# Mutating a nanobody against the ADP-ribose pyrophosphatase YjhB

The target was YjhB, a Pseudomonas ADP-ribose pyrophosphatase of the NUDIX family. The nanobody's site on it combined strands and loops, offering exposed backbone, aromatic rings and charged side chains.

Target sequence: MRVRKSARLLVVSPARRILLFRFAHASGALNGSSYWATPGGAVEEGETFASAALRELLEETGIRAPSLGEPVGFRRFEMRMSDGEVVEALEHYFYVRAATEEVCNSLWTTEERAVIAEHRWWTLDDLPLSEETIWPERLTEMVARALAA

Starting nanobody: QVQLVESGGGSVQAGGSLRLSCAASGSTISNYDMAWFRQAPGKGREGVAVIGIRVYRADAVKGRFTISQDNAKNTLYLQMNSLKPEDTAMYYCAALKKGLPNFNLDNVDYVLYWGQGTQVTVSS

Backbone model:
């Protein structure tokens, strides 16, 4: 089974809200699926998890950061890719303090434009109230740990 | 009205392998999250594996069983390797409501359709 390394970002605004994207698949193996997830993406050849996190942050939100601290969370699970391949996902989560709630999409890839339906800044209290699928499963706990550190 | 028909069950010595298939008709399996459950004699049904956006497997089968599906053939599979006598059970294909965030393998309330089952017997 192929291991897919990903860097994810807990982007928290001055209003103490976290940024999530809603992914909606209209084709492929995941057709008909909709869920909210943190910004982020695959670690590319030659990258560390941290350098991938900085790249994804810039690409998906427009935020430039000079560096990131240590990962604040980790996940390991099996997932199905849009081409139907099942992979072992290995995720490292990095905390990012955003200066504003602006999200710039000018650097989104063609694939991202096809599947990212919207973004939203969520208060931590709203997360457990949602009936939609939100990942990671214990996002509120992960953010709370990041804020306490 | 989805009908699910399992096949590929049988008897095998411990350490052996079997591949179960579940042929679906009446609807496409891509409209559901798909799963395998099993029921040993005298016990309740328990979840074995689920395939949706995420893949979940019971701890007892992790590393030994692999769930997969072929949407073109409208068929769900369970590859069972390194079989143990404890794997002896009736195995059921199931179609679940799509998009559930965290499937609890012990909770059957999410199952919309069941197959008839196929027997797997593992001798020591």
């Amino acid at each position: 089974m192929r291991v897919r390394k990903s860097a994810r970002l807990l982007v928290v605004s001055p209003a103490r809200r976290i940024l999530l994207f809603r992914f909606a698949h209209a084709s492929g193996a995941l057709n008909g699926s909709s869920y909210w997830a943190t910004p982020g993406g695959a670690v590319e050849e030659g990258e560390t998890f941290a350098s991938a996190a900085l790249r994804e942050l810039l690409e998906e939100t427009g935020i430039r950061a000079p560096s990131l601290g240590e990962p604040v969370g980790f996940r390991r699970f099996e997932m199905r890719m849009s081409d139907g391949e099942v992979v072992e996902a290995l995720e490292h989560y990095f905390y990012v303090r955003a200066a504003t709630e602006e999200v710039c999409n000018s650097l989104w890839t063609t694939e991202e434009r096809a599947v990212i339906a919207e973004h939203r800044w969520w208060t931590l209290d709203d997360l457990p109230l949602s009936e939609e699928t939100i990942w990671p499963e214990r996002l509120t706990e992960m953010v709370a740990r990041a804020l306490a550190a | 009205q989805v009908q699910l028909v399992e096949s590929g069950g049988g008897s095998v010595q411990a350490g052996g392998s079997l591949r179960l298939s579940c042929a679906a008709s009446g609807s496409t399996i891509s409209n559901y999250d798909m799963a395998w459950f099993r029921q040993a004699p005298g016990k309740g049904r328990e979840g074995v594996a689920v395939i949706g956006i995420r893949v979940y497997r019971a701890d007892a089968v992790k590393g030994r069983f692999t769930i997969s599906q072929d949407n073109a053939k409208n068929t769900l599979y369970l590859q069972m390797n390194s079989l143990k006598p404890e794997d002896t059970a009736m195995y059921y294909c199931a179609a679940l409501k799509k998009g559930l965030p965290n499937f609890n393998l012990d909770n059957v309330d999410y199952v919309l359709y069941w197959g008839q089952g196929t027997q797997v017997t593992v001798s020591s």

All structures and binding effects here were model predictions, and experiments might disagree. Residues are numbered sequentially along each chain, without an antibody numbering scheme.

Initially, the nanobody's CDR2 hydrogen-bonded to the backbone of target E78 and R80, while CDR3 reached target N31 and T133. Each mutant was built on the parent sequence, meaning the best nanobody so far.

## V55Q and N102T

Predicted affinity fell sharply with V55Q in CDR2 and N102T in CDR3. V55 had paired its backbone with target E78 and packed against E78 and V86, whereas N102 only grazed target E137. The mutant could not be placed reliably. Losing a strand-favoring valine may have mattered, but neither mutation was tested alone.

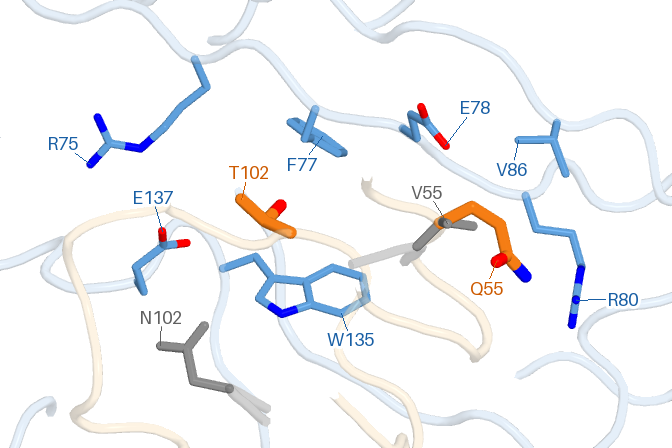
V55Q and N102T near target E78, V86 and E137, with old side chains gray, new ones orange and target residues blue. The close-ups each come from a single predicted structure, whose polar contacts are dashed; the text goes by what most predictions agree on, which may be fewer bonds.

## I51F

I51F in CDR2 left predicted affinity about the same and was not kept. Phenylalanine rested against target R80 as isoleucine had, while binder V55 lost its packing with target E78. The larger ring apparently offered no net benefit.

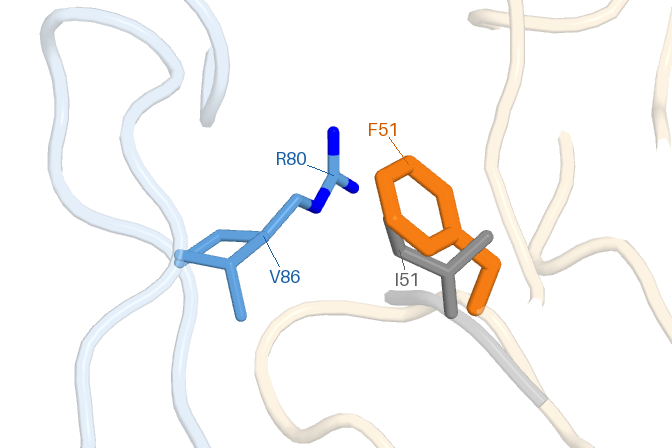
I51F beside target R80 and V86.

## G52F and N102G

The mutant combining G52F in CDR2 with N102G in CDR3 was far inferior by the score. The backbone of G52 had hydrogen-bonded to target R80, and no dependable complex emerged afterward. A ring may have crowded that spot, or the new glycine may have loosened CDR3.

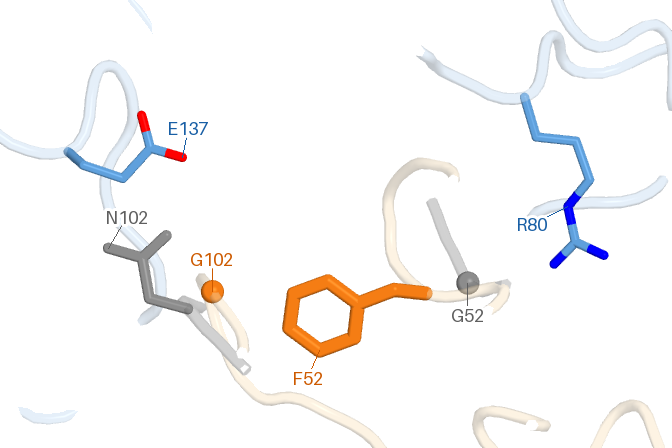
G52F and N102G overlaid on the parent's pose, with target R80 and E137.

## G52W, I53T, V55N and G99T

Together, G52W, I53T and V55N in CDR2 and G99T in CDR3 were expected to hurt greatly. I53 had nestled against target S33, Y35 and W135, V55 against target E78 and V86, and both glycines had made backbone hydrogen bonds. The new binding mode was uncertain, but added bulk and weaker hydrophobic packing were plausible causes.

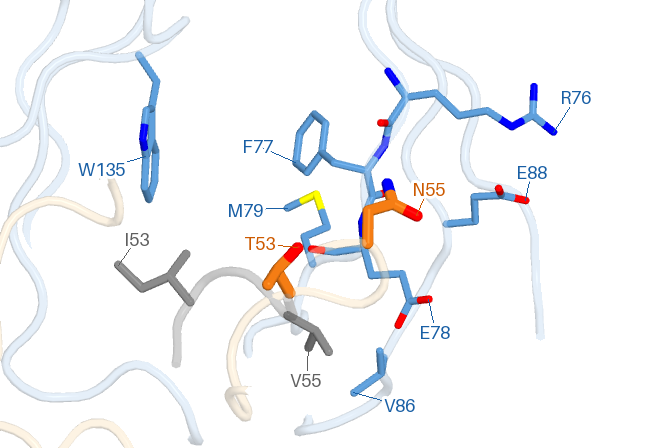
I53T and V55N superimposed on the parent's pose, with target F77, E78, V86 and W135.

## K98L

K98L in CDR3 was inferior by the score. Lysine had donated a hydrogen bond to the backbone of target N31, which a leucine side chain cannot do. This suggested a preference for a polar residue, although the mutant's placement was too doubtful to confirm it.

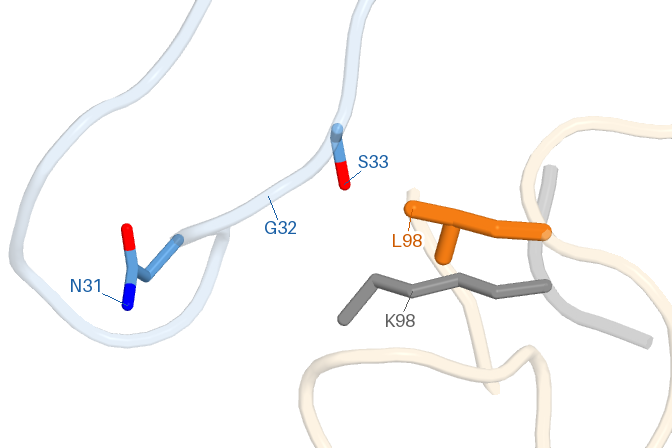
K98L with target N31, G32 and S33.

## G99D

With G99D in CDR3, predicted affinity rose substantially. Glycine had offered only a backbone hydrogen bond to target T133. Aspartate kept it, packed against target S33, and hydrogen-bonded to both S33 and the backbone of S34. Binder K98 also gained packing with target G32, while V55 lost its packing with target E78.

A short polar side chain seemed to reach partners that glycine had left unused. This mutant became the parent sequence.

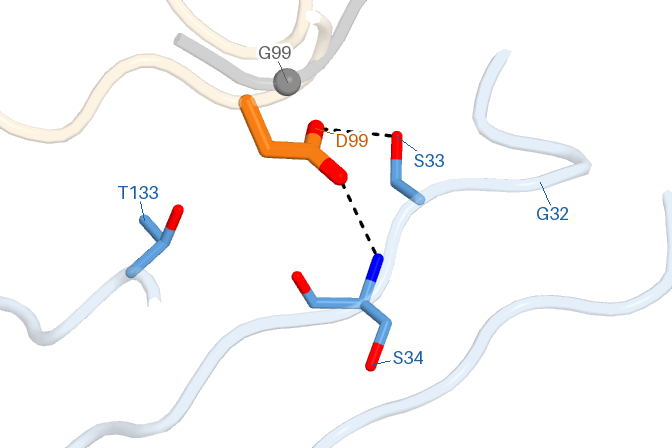
G99D among target G32, S33, S34 and T133.

## I51R and G52W

The CDR2 pair I51R and G52W was far inferior to the new parent by the score. Both original residues had contacted target R80, and no trustworthy arrangement replaced theirs. Arginine may have been repelled by R80, and tryptophan may have been too large.

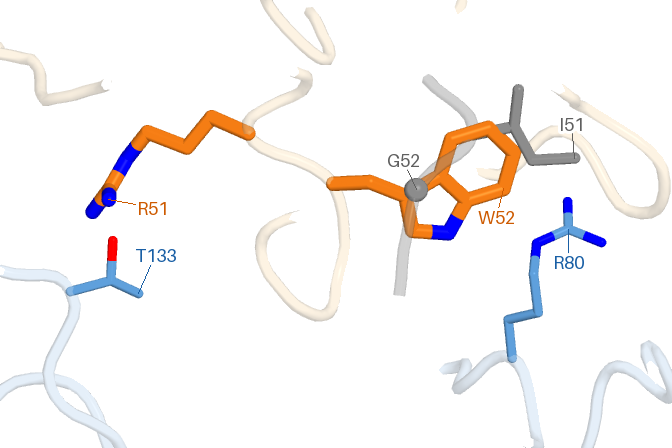
I51R and G52W near target R80 and T133.

## R54F, R57Y, L100G and N102G

Predicted affinity fell steeply when R54F and R57Y in CDR2 joined L100G and N102G in CDR3. R54 and R57 had formed salt bridges with target E137 and E78, respectively. L100 had brushed target T133 and W135, and N102 now leaned on E137 in the parent. Without a reliable mutant structure, lost charge pairing could not be separated from added loop flexibility.

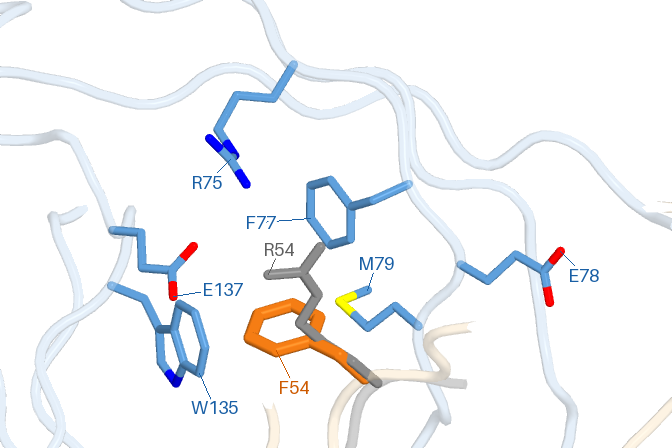
R54F with target R75, F77, W135 and E137.

## I53V and R54V

I53V and R54V, both in CDR2, were expected to help and were carried forward. V53 gave up contact with target S33 but retained packing on Y35 and W135 and backbone pairing with R80. V54 still lay against target F77 and W135, shedding both the salt bridge to E137 and the proximity to like-charged R75. Binder V55 regained packing with target E78.

Compact hydrophobic residues appeared to suit this aromatic patch. Relief of repulsion may have offset the lost salt bridge, though neither mutation could be credited alone.

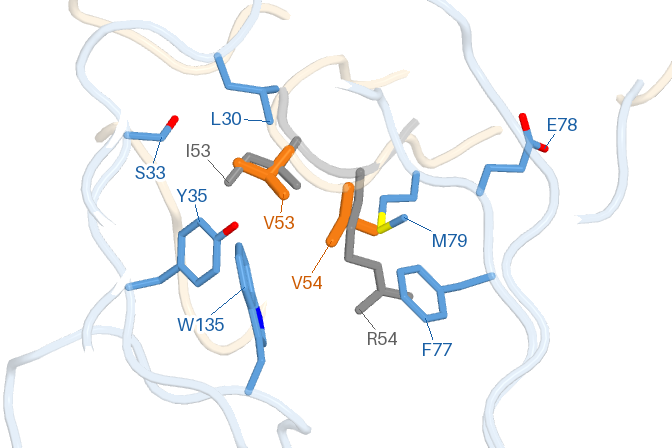
I53V and R54V beside target Y35, F77 and W135.

## D99N

Predicted affinity fell with D99N in CDR3, so aspartate stayed. Asparagine preserved the hydrogen bonds to target S34 and T133 and shifted some packing from T133 to S34, but lost the hydrogen bond to S33. The carboxylate was perhaps the better acceptor for that serine.

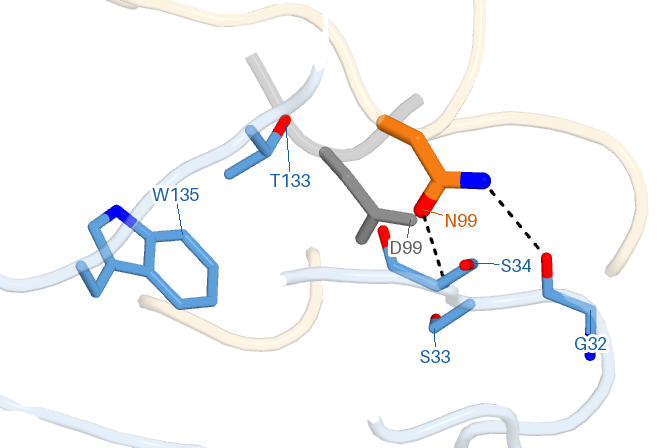
D99N with target S33, S34 and T133.

## G52A, Y56N, D99N and F103Y

A mutant with G52A and Y56N in CDR2 plus D99N and F103Y in CDR3 was superior by the score and became the parent sequence. A52 maintained the backbone hydrogen bond to target R80. Y56 and F103 had only skimmed target E137; afterward, N56 made no lasting contact and Y103 packed against target W135. N99 again lacked the bond to target S33, but now bonded to the backbones of both G32 and S34.

Elsewhere, binder L100 gained a backbone hydrogen bond to target T133, P101 met target E131, and K98 no longer sat close to like-charged target R80. V55 lost its packing with target E78. Since D99N alone had been unfavorable, its companions either outweighed its cost or changed its setting.

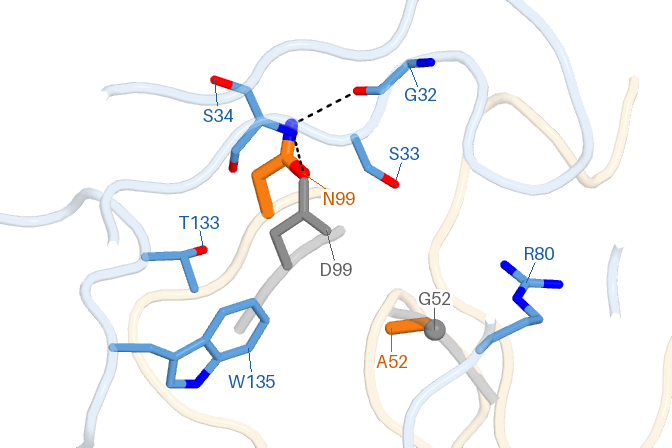
D99N and G52A with target G32, S34, R80 and T133.

## R57L and L100Y

R57L in CDR2 with L100Y in CDR3 was expected to hurt. Leucine scarcely reached target E78, where arginine had made a salt bridge. Y100 merely preserved the backbone bond to target T133, while binder N99 lost its own. These losses apparently outweighed renewed contacts of V55 with target E78 and K98 with target N31.

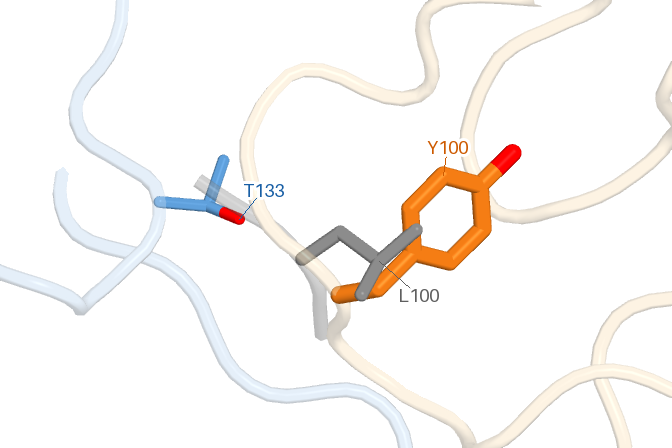
L100Y next to target T133.

## I51V and K98R

I51V in CDR2 and K98R in CDR3 brought a large fall in predicted affinity. V51 still packed against target R80. K98 had rested on target G32 and S33; arginine kept the G32 contact and hydrogen-bonded to N31 and S33, but brought positive charge near R80. Repulsion may have outweighed those bonds, although the smaller valine could also have contributed.

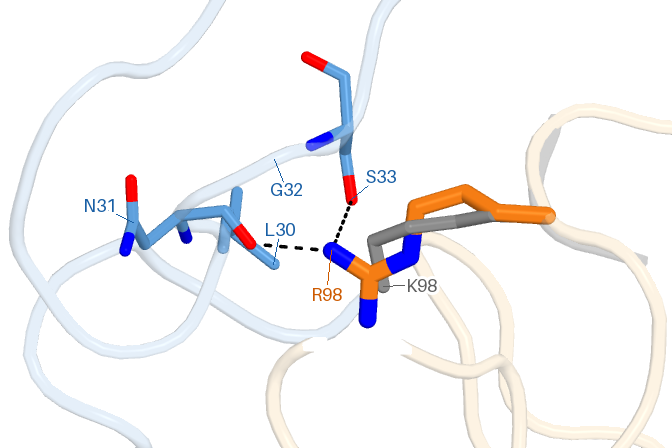
K98R near target N31, G32 and S33.

## V53P and R57Y

By the score, V53P with R57Y in CDR2 was far inferior. V53 had paired with the backbone of target R80, and R57 with the charge of target E78. No convincing complex was obtained, but proline lacks a backbone NH and tyrosine lacks a positive charge, so either interaction could have suffered.

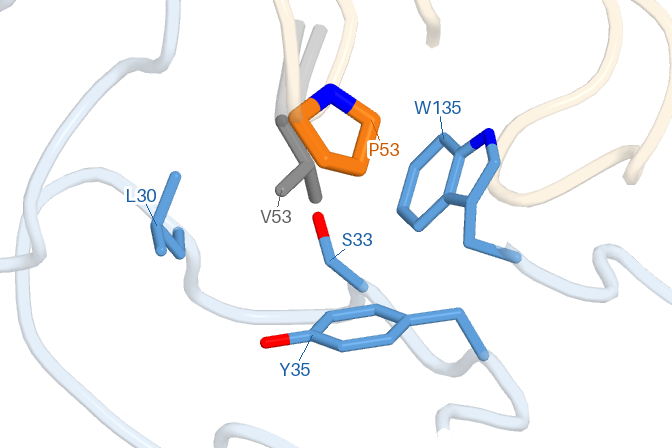
V53P laid onto the parent's pose, with target S33, Y35 and W135.

## N99Q and L100S

The CDR3 mutations N99Q and L100S were expected to hurt. Q99 retained only the backbone bond to target T133, losing asparagine's contacts with G32, S33 and S34. S100 lost leucine's backbone bond to T133. Binder P101 shifted from target E131 to Y35 and W135, while V53 left Y35 and Y103 left W135; K98 regained its bond to target N31. Glutamine may have been too long, or serine may have reshaped the loop.

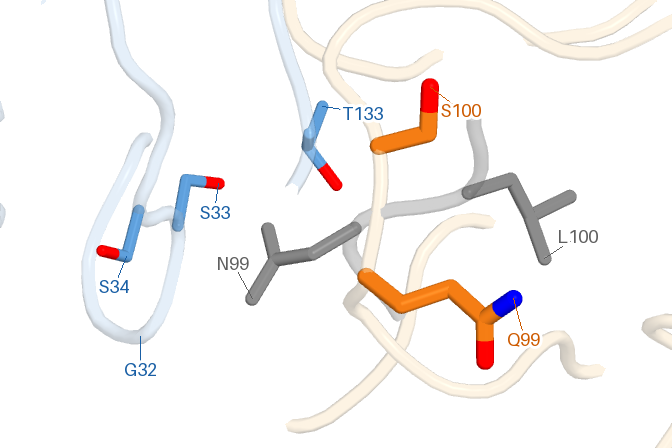
N99Q and L100S with target G32, S33, S34 and T133.

## The final design and what the target favored

The best design carried G52A, I53V, R54V, Y56N, G99N (by way of aspartate) and F103Y. It was far superior to the start by the score, with a confidently predicted interface.

Final nanobody: QVQLVESGGGSVQAGGSLRLSCAASGSTISNYDMAWFRQAPGKGREGVAVIAVVVNRADAVKGRFTISQDNAKNTLYLQMNSLKPEDTAMYYCAALKKNLPNYNLDNVDYVLYWGQGTQVTVSS

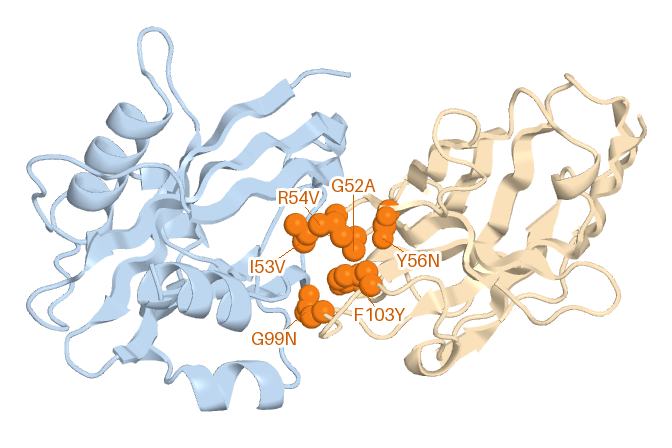
The whole final complex, with the target pale blue, the nanobody pale orange and side chains that differ from the start as orange spheres.

In CDR2, the predictions favored backbone pairing from binder positions 53 and 55 to target R80 and E78, with valines at 53 and 54 covering target Y35, F77 and W135. The best design also had a hydrophobic residue at 51, a small one at 52, valine at 55 and arginine at 57 opposite target E78.

In CDR3, they favored lysine at 98 and a short hydrogen-bonding side chain at 99: aspartate as a single mutation, or asparagine alongside its companion mutations. Binder L100, P101 and Y103 extended the interface to target T133, E131 and W135.

The predictions argued against leucine at 98. More tentatively, because these mutations came in combinations, they disfavored bulky rings at 52, proline at 53, polar residues at 55, loss of R57, glutamine at 99, glycine at 102 and positive charge near target R80.